Student: The target is acylphosphatase, with this sequence: MFDFLSKKDRTPPALPQGTERRRYIITGQVQGVGFRYRARYAAQTLDLTGWVQNEDDGSVTLEVQGDPDKFISLFAMIQKSDYIQITGIRSKNIPPDPWERGFSVKGY

The starting nanobody is: QVQLQESGGGLVQAGGSLRLSCAASGRISSDFTLGWFRQAPGKEREFVAAISLLLGSTYDADSVKGRFAISRDNAKNTVYLQMNSLKPEDTAVYYCAAMEDFSGPFLPEDFDYWGQGTQVTVSS

Computed backbone of the complex, before any changes:
């Protein structure tokens, strides 16, 4: 057996120039108010990949990848809900995943 | 590294208006919160206003609510402080400041980057 297939030593798909990935820890009134489904809809509309998950402490973790100019639009779309209130965000720039396709809602 | 450059300070009569600008450059992103603090002689630096670049939300200190407005230029990493109905007690050095995250309360120790400050003097 050759290591090529088992090692996954292949060229990853090229990501568009300027692609970034962020992990956001989002606090406030953000669970049980449709945040995760709004995030998926917004990400699909904006051609962003990633995932969103409720955390046990009441926060939401959102990873999003794509054109960073669209991240502002993502949050604008999420914030159109009167029930979602974001009171804090912590962010981290993390390495992009060139294999990621689509946007997932985790934990439902 | 983020660099902040204030401009627009000066002398103005009570009741007048002034607009401060803060140009941000370097490794700045939409994840940053930019804000204004001020320090009068003999007093501690106090929060004036902040804007989340990511959320677009603005926050004002009670002492300036209704008189000052923070905003940003959508095309640049520049924020403004519009100051109306100025009073002598608004006299201070005004500092632009930045932090990478967004979290209240907006304490000076939470902001990692600071401008040099611009003097605003309001005469009676």
């Amino acid at each position: 057996m050759f290591d090529f297939l088992s090692k996954k030593d292949r060229t990853p798909p090229a990501l568009p120039q300027g692609t970034e990935r962020r992990r956001y820890i989002i606090t406030g009134q953000v669970q049980g108010v449709g945040f995760r489904y709004r995030a998926r809809y917004a990400a699909q509309t904006l051609d962003l990949t990633g995932w969103v998950q409720n955390e046990d402490d009441g926060s939401v973790t959102l990873e999003v990848q794509g054109d960073p100019d669209k991240f502002i639009s993502l949050f604008a779309m999420i914030q159109k809900s009167d029930y979602i209130q974001i009171t804090g965000i912590r962010s981290k720039n993390i390495p992009p995943d060139p294999w990621e396709r689509g946007f997932s809602v985790k934990g439902y | 590294q983020v660099q902040l450059q204030e401009s627009g300070g000066g002398l103005v009569q009570a009741g007048g208006s002034l607009r401060l600008s803060c140009a941000a450059s370097g490794r700045i992103s939409s994840d940053f919160t930019l804000g204004w603090f001020r320090q009068a002689p003999g007093k501690e630096r106090e929060f004036v206003a902040a804007i989340s670049l990511l959320l677009g939300s603005t926050y004002d200190a009670d002492s300036v609510k209704g008189r000052f407005a923070i905003s940003r230029d959508n095309a640049k990493n520049t924020v403004y402080l519009q100051m109306n109905s100025l009073k002598p007690e608004d006299t201070a050095v005004y500092y632009c400041a930045a932090m990478e995250d967004f979290s209240g309360p907006f304490l000076p120790e939470d902001f990692d980057y600071w401008g040099q400050g611009t003097q605003v003097t309001v005469s009676s």

Tutor: Nothing here is measured in a lab, so every structure and effect is a computed prediction.

Student: Numbering straight along each chain, what does L54Q do in the nanobody's CDR2?

Tutor: The predicted effect is neutral, so the starting design remains the parent sequence. Leu54 rests against a hydrophobic patch formed by the target's Tyr24, Phe71, Ile72 and Phe75. Glutamine leaves that patch, touching the target's Ile89 and hydrogen bonding to its Ser91. Binder Tyr59 also gains a hydrogen bond to the target backbone, while CDR1 loses some contacts. The gains and losses may cancel.

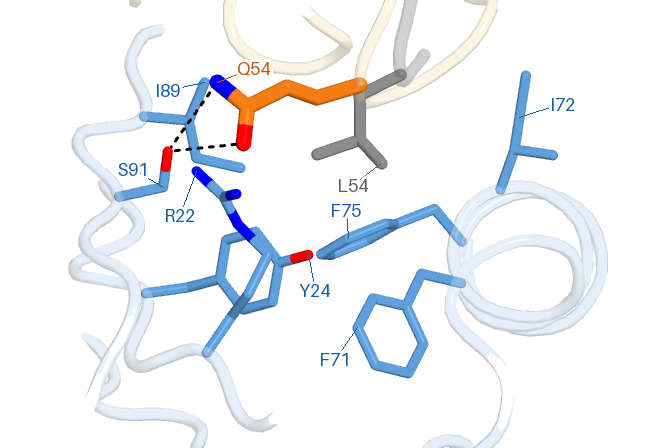
L54Q near target Tyr24, Phe75, Ile89 and Ser91, with the old side chain gray, the new one orange and target residues blue. Only one of the repeated predictions is pictured each time, with dashes for its possible hydrogen bonds; the discussion ignores those that don't recur across predictions.

Student: What about S29N in CDR1, with S103T and P105D in CDR3?

Tutor: Computed binding goes up, and this becomes the parent sequence. Asn29 grazes the target's Arg22, as serine did, and now Asn93 too. Thr103 comes just within reach of target Thr87, while position 105 has no lasting contact either way. Such faint changes don't explain the gain.

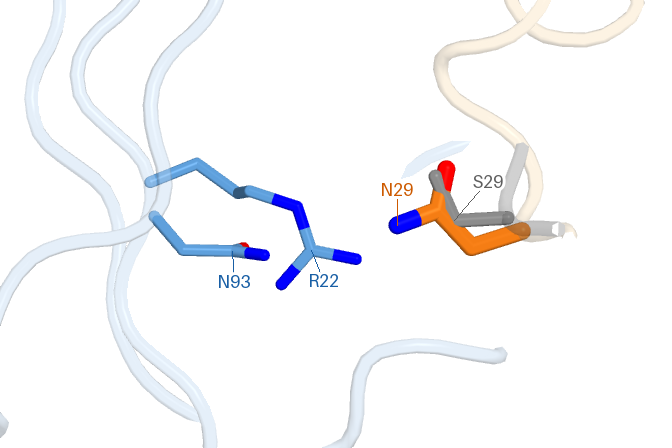
S29N beside target Arg22 and Asn93.

Student: How do L54I, L55F and D101S fare together?

Tutor: The predicted effect is strongly negative, and they are dropped. The complex can't be modelled reliably, so only the old contacts are known. Besides Leu54's patch, these include Leu55 nestling against target Phe75, Gln79, Ile86 and Ile89, with a backbone hydrogen bond to Gln79. In CDR3, Asp101 touches target Arg90 and bonds to the Ser91 backbone. The replacements in CDR2 are still hydrophobic, so shape may matter, but any of the three could be responsible.

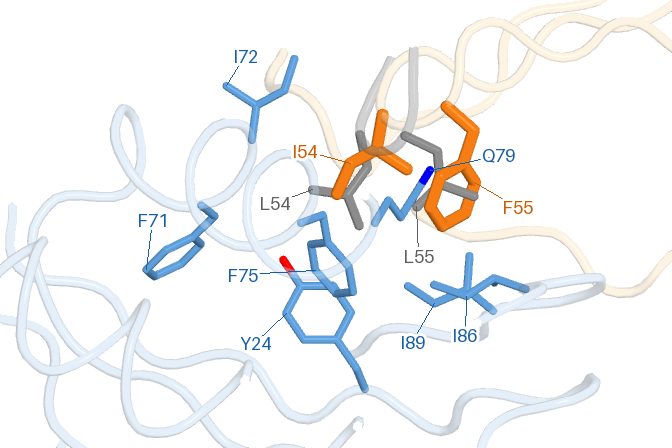
L55F and L54I with target Tyr24, Phe71, Phe75, Gln79 and Ile89.

Student: And G104E alone, in CDR3?

Tutor: This is expected to be a stronger binder, and it is carried forward. Glycine only brushes the target's Thr87, whereas glutamate lies against it and forms a backbone-to-backbone hydrogen bond. No salt bridge appears, so the benefit probably comes from added contact with this strand, or from a less flexible loop.

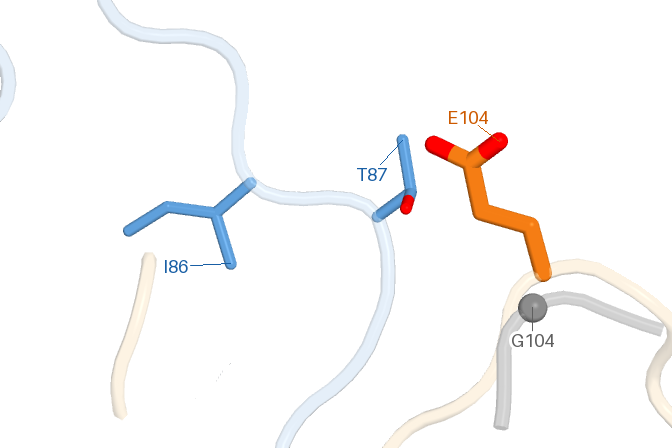
G104E next to target Ile86 and Thr87.

Student: What happens with L34M in CDR1, plus M99R and D101Y in CDR3?

Tutor: The predicted effect is positive, and all three join the parent sequence. Positions 34 and 99 make no stable target contact before or after. Tyr101 gives up aspartate's hydrogen bond to the target's Ser91 backbone but stays against Arg90, and aromatic rings often suit arginine's flat end. Target Ile89 also gains contact with binder Leu54 and loses packing with binder Phe102. No single mutation can take the credit.

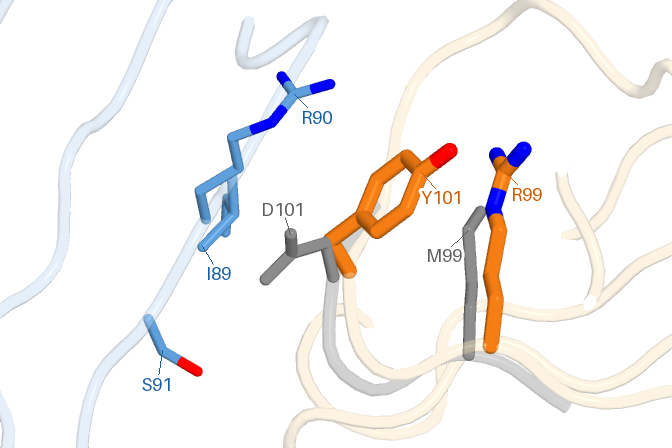
D101Y and M99R with target Ile89, Arg90 and Ser91.

Student: Suppose we make N29T, D31Y and F102H?

Tutor: Computed binding goes down sharply, so the parent sequence stays. In CDR1, Asp31 makes a salt bridge with the target's Arg22 and hydrogen bonds to Tyr24 and Ser91; tyrosine merely leans on Arg22. Thr29 loses asparagine's light touch there. In CDR3, His102 keeps phenylalanine's backbone bond to target Ile89 and its contact with Gly88, but lets go of Thr87. Binder Leu54 also slips off target Phe71. These losses may add up.

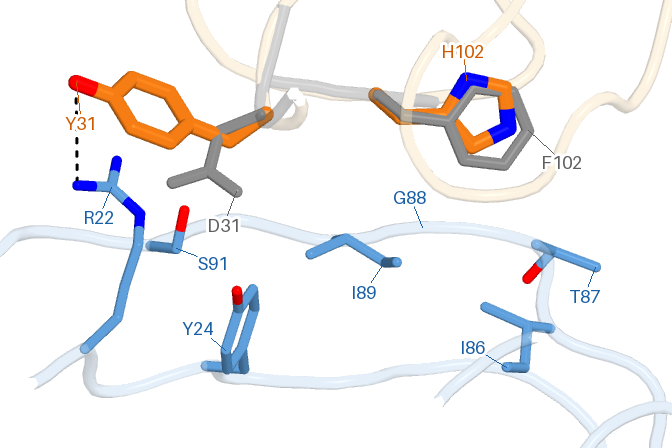
D31Y and F102H with target Arg22, Tyr24, Thr87, Gly88 and Ile89.

Student: What does the pair L55N and E104S do?

Tutor: It is expected to be a much weaker binder and is discarded. No trustworthy arrangement emerges. Asparagine is close to leucine in size but polar, a plausible mismatch for the target's Phe75, Ile86 and Ile89. Serine also removes much of the side chain that lay against target Thr87.

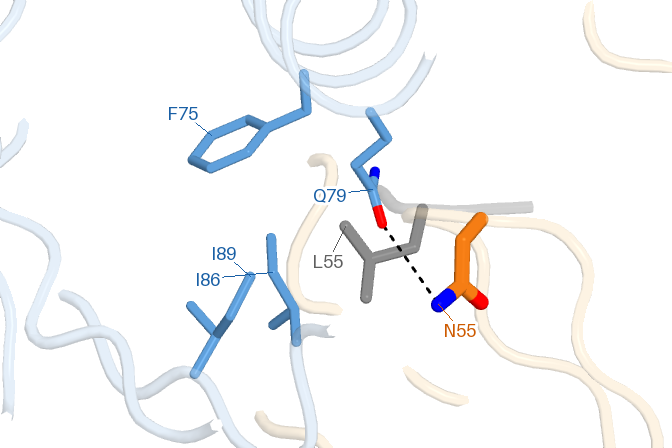
L55N with target Phe75, Gln79, Ile86 and Ile89.

Student: How about D31S with E100Y in CDR3?

Tutor: Computed binding holds about level, and neither is kept. Ser31 retains the hydrogen bond to target Ser91 but loses the Arg22 salt bridge and the Tyr24 bond. Its neighbour Ser30 now hydrogen bonds to Arg22. Where Glu100 only skimmed target Ser91, tyrosine presses against it and bonds to Asn93. These new contacts may compensate.

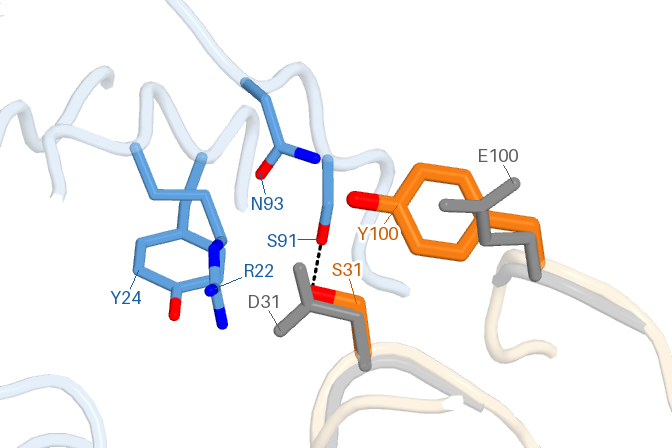
D31S and E100Y near target Arg22, Tyr24, Ser91 and Asn93.

Student: And if we combine D31A with F102V?

Tutor: The predicted effect is again neutral, leaving the parent sequence unchanged. Ala31 loses all of aspartate's polar bonds and hardly reaches target Arg22 and Ser91, which suggests those bonds are dispensable. Val102 trades contact with target Thr87 for Ile89, keeping Gly88 and the backbone bond to Ile89. Elsewhere, binder Asn74 meets target Ile72, and binder Leu54 leaves Ile89.

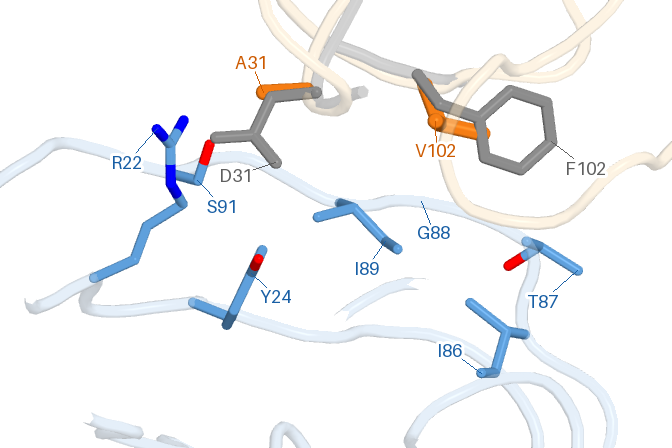
F102V and D31A with target Arg22, Thr87, Gly88, Ile89 and Ser91.

Student: What comes of D31W and Y101H?

Tutor: Computed binding goes down, and the pair is set aside. Trp31 rests on the target's Arg22 without aspartate's polar bonds, while His101 still contacts Arg90. As in the trial with Tyr31, binder Leu54 loses target Phe71. Since alanine was tolerated, bulk at 31 may be the trouble, though histidine could contribute.

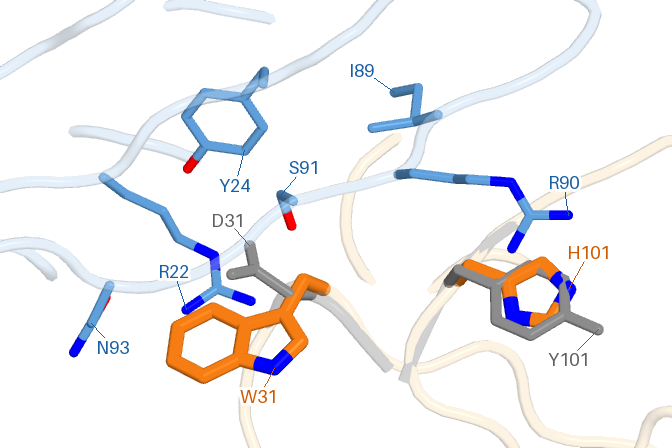
D31W and Y101H near target Arg22, Tyr24, Arg90 and Ser91.

Student: Where do S30W, D31T and F102L leave us?

Tutor: With a design expected to be a weaker binder, so we keep the parent sequence. Trp30 contacts target Ile72, as serine did. Thr31 replaces the salt bridge with a hydrogen bond to target Arg22 and keeps the one to Ser91, while binder Glu100 gains a salt bridge to Arg22. Leu102 preserves phenylalanine's contacts. However, binder Leu54 loses target Phe71 and Ile89, so poorer hydrophobic packing may be the cost.

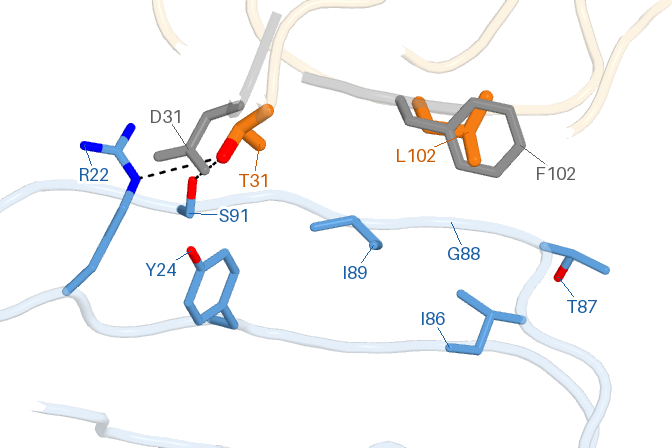
D31T and F102L with target Arg22, Thr87, Gly88, Ile89 and Ser91.

Student: What if F102L comes with S30G and L55K?

Tutor: The predicted effect is negative by a wide margin, and none is retained. Lys55 hydrogen bonds to the target's Ile86 backbone but abandons all of leucine's packing, as might be expected of a charge on an oily surface. Gly30 scarcely reaches target Ile72, Leu102 keeps only its backbone bond to target Ile89, and binder Leu54 loses target Phe71.

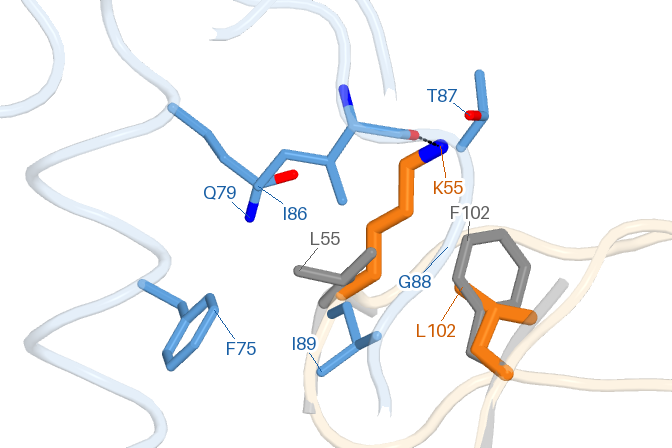
L55K and F102L with target Phe75, Gln79, Ile86, Gly88 and Ile89.

Student: What about D31S paired with L107R in CDR3?

Tutor: Computed binding goes up, making this the new parent sequence. As before, Ser31 keeps just the hydrogen bond to target Ser91, and binder Ser30 bonds to target Arg22. Position 107 has no persistent target contact as leucine or arginine. D31S was neutral alongside E100Y, so the partner mutation seems to matter, but the contacts don't show how.

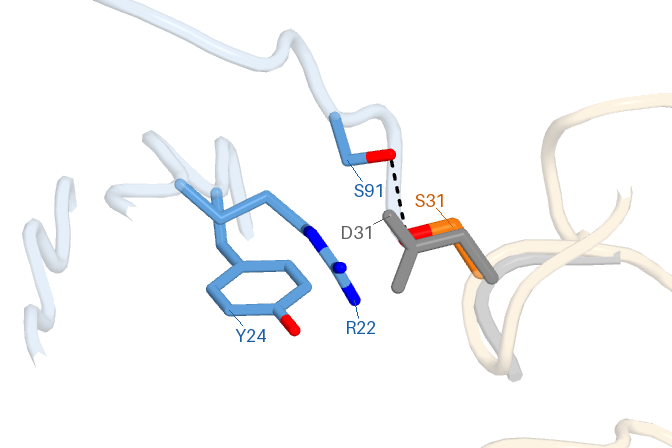
D31S beside target Arg22, Tyr24 and Ser91.

Student: How does CDR2 take L53S and L55P?

Tutor: This is expected to be a far weaker binder, so it isn't carried forward. Position 53 only grazes target Ile72 either way. Pro55 still touches target Ile89 but loses Phe75, Gln79 and Ile86, including the backbone bond to Gln79. Proline's short, constrained ring probably can't span the surface that leucine covers.

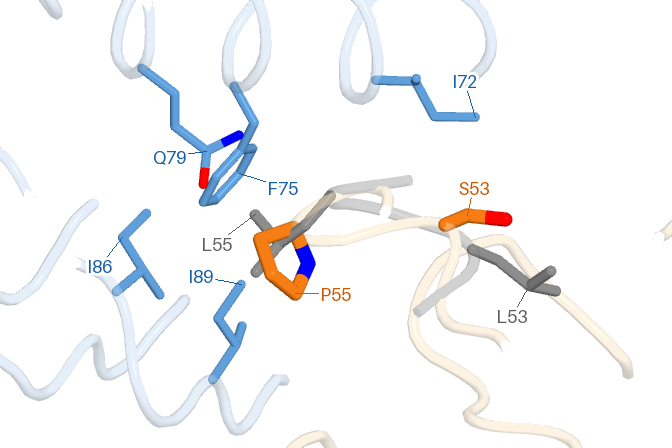
L55P and L53S with target Ile72, Phe75, Gln79, Ile86 and Ile89.

Student: And N29D, S31D and L55N together?

Tutor: Computed binding goes down steeply, and the parent sequence stands. The nanobody shifts on the target. Asp29 adds a salt bridge to target Arg22, and Asp31 bonds to Ser91 while touching Ile89 and Arg90. But Asn55 has only a hydrogen bond to target Gln79 in place of leucine's packing. Binder Ser30 loses its contacts, binder Leu54 swaps target Tyr24 for Ile86, and binder Arg27 ends up near the like-charged Arg22. The new polar bonds apparently can't make up for this.

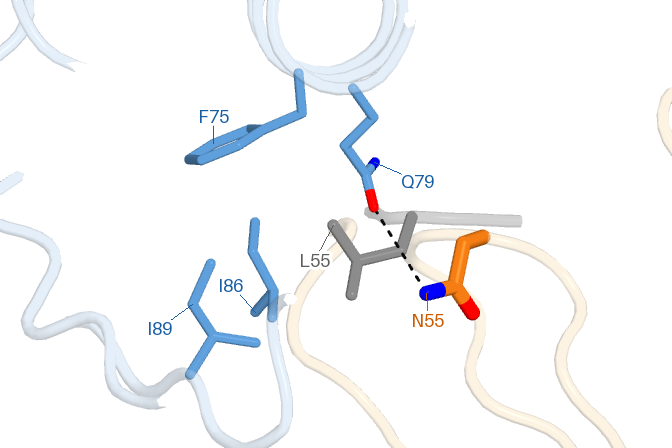
L55N among target Phe75, Gln79, Ile86 and Ile89.

Student: What is the effect of S31N, T103P and R107L?

Tutor: The predicted effect is heavily negative, and all are rejected. There is no dependable model of the complex. Ser31 had bonded to target Ser91, Thr103 had lightly touched target Thr87 and Gly88, and Arg107 had no regular contact. Proline might distort the backbone beside binder Phe102, but the cause is unresolved.

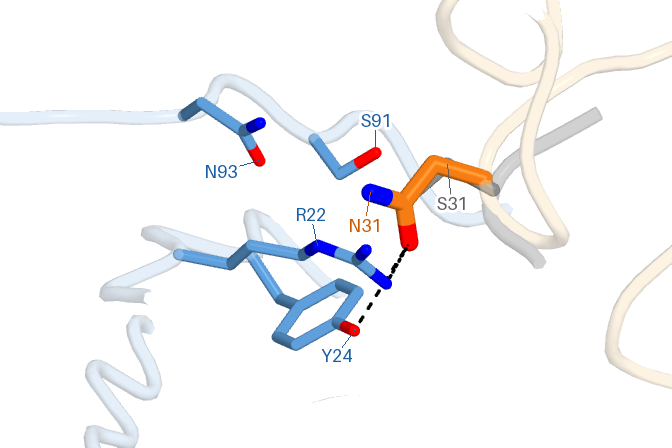
S31N with target Arg22, Tyr24, Ser91 and Asn93.

Student: How about N29Y, L55G and E104Y?

Tutor: Computed binding goes down a long way, so nothing is adopted. The nanobody's placement is too uncertain to read new contacts. Glycine removes Leu55's side chain entirely, while bulky rings replace Asn29 against target Arg22 and Glu104 against target Thr87. Either lost packing or crowding could contribute.

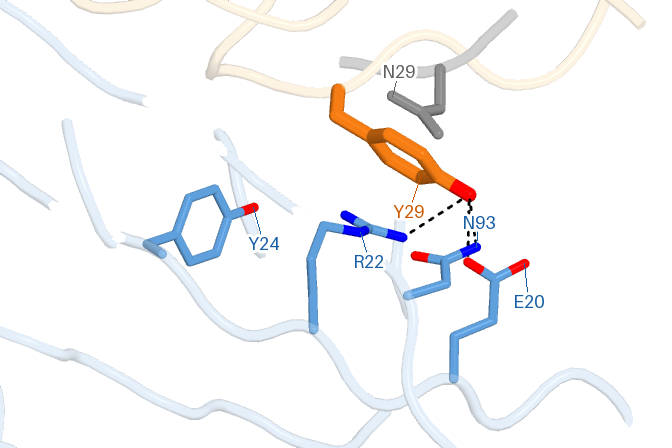
N29Y near target Glu20, Arg22, Tyr24 and Asn93.

Student: And N29R, L55Y and F102V?

Tutor: That is expected to be a much weaker binder, again without a credible bound structure, and it is dropped. Arg29 would put a positive charge beside the target's Arg22, and Tyr55 may not fit leucine's space. F102V, which alters the residue against target Thr87 and Gly88, was tolerated with D31A, so it is a less likely cause.

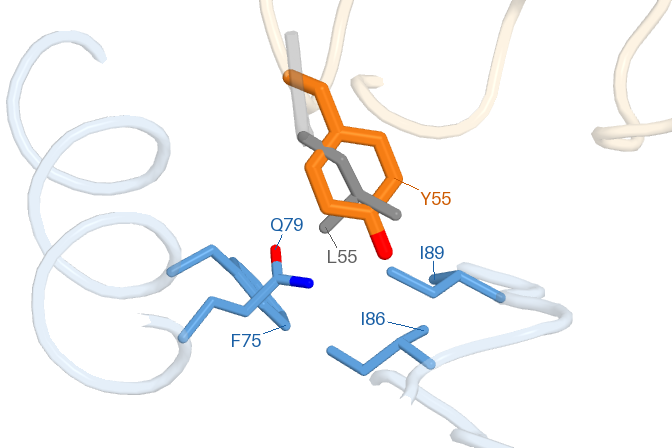
L55Y with target Phe75, Gln79, Ile86 and Ile89.

Student: Which design comes out best overall?

Tutor: The one carrying S29N, D31S, L34M, M99R, D101Y, S103T, G104E, P105D and L107R. It is expected to be a much stronger binder than the start, and its interface is predicted with confidence. Its sequence is: QVQLQESGGGLVQAGGSLRLSCAASGRINSSFTMGWFRQAPGKEREFVAAISLLLGSTYDADSVKGRFAISRDNAKNTVYLQMNSLKPEDTAVYYCAAREYFTEDFRPEDFDYWGQGTQVTVSS

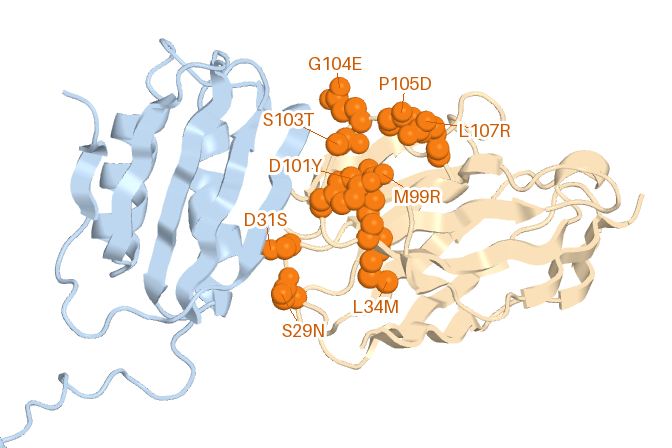
The final complex, with the target pale blue, the binder pale orange and side chains that differ from the start as orange spheres.

Student: So what does this target want from a binder?

Tutor: The predictions favor leucine at binder position 55, against target Phe75, Gln79, Ile86 and Ile89. Every trial replacing it lowers computed binding greatly, though each includes other mutations. Leu54 covers the adjoining hydrophobic patch, but glutamine is tolerated there.

Along the target strand from Thr87 to Arg90, they favor a hydrophobic residue at binder position 102 with its backbone bonded to target Ile89, flanked by Tyr101 on Arg90 and Glu104 on Thr87. Only G104E is shown to help on its own.

Near target Arg22 and Ser91, they favor small residues such as serine at binder positions 30 and 31, with no need for a salt bridge. They argue against large aromatics at those positions, possibly against proline at 103, and most consistently against trading away Leu55.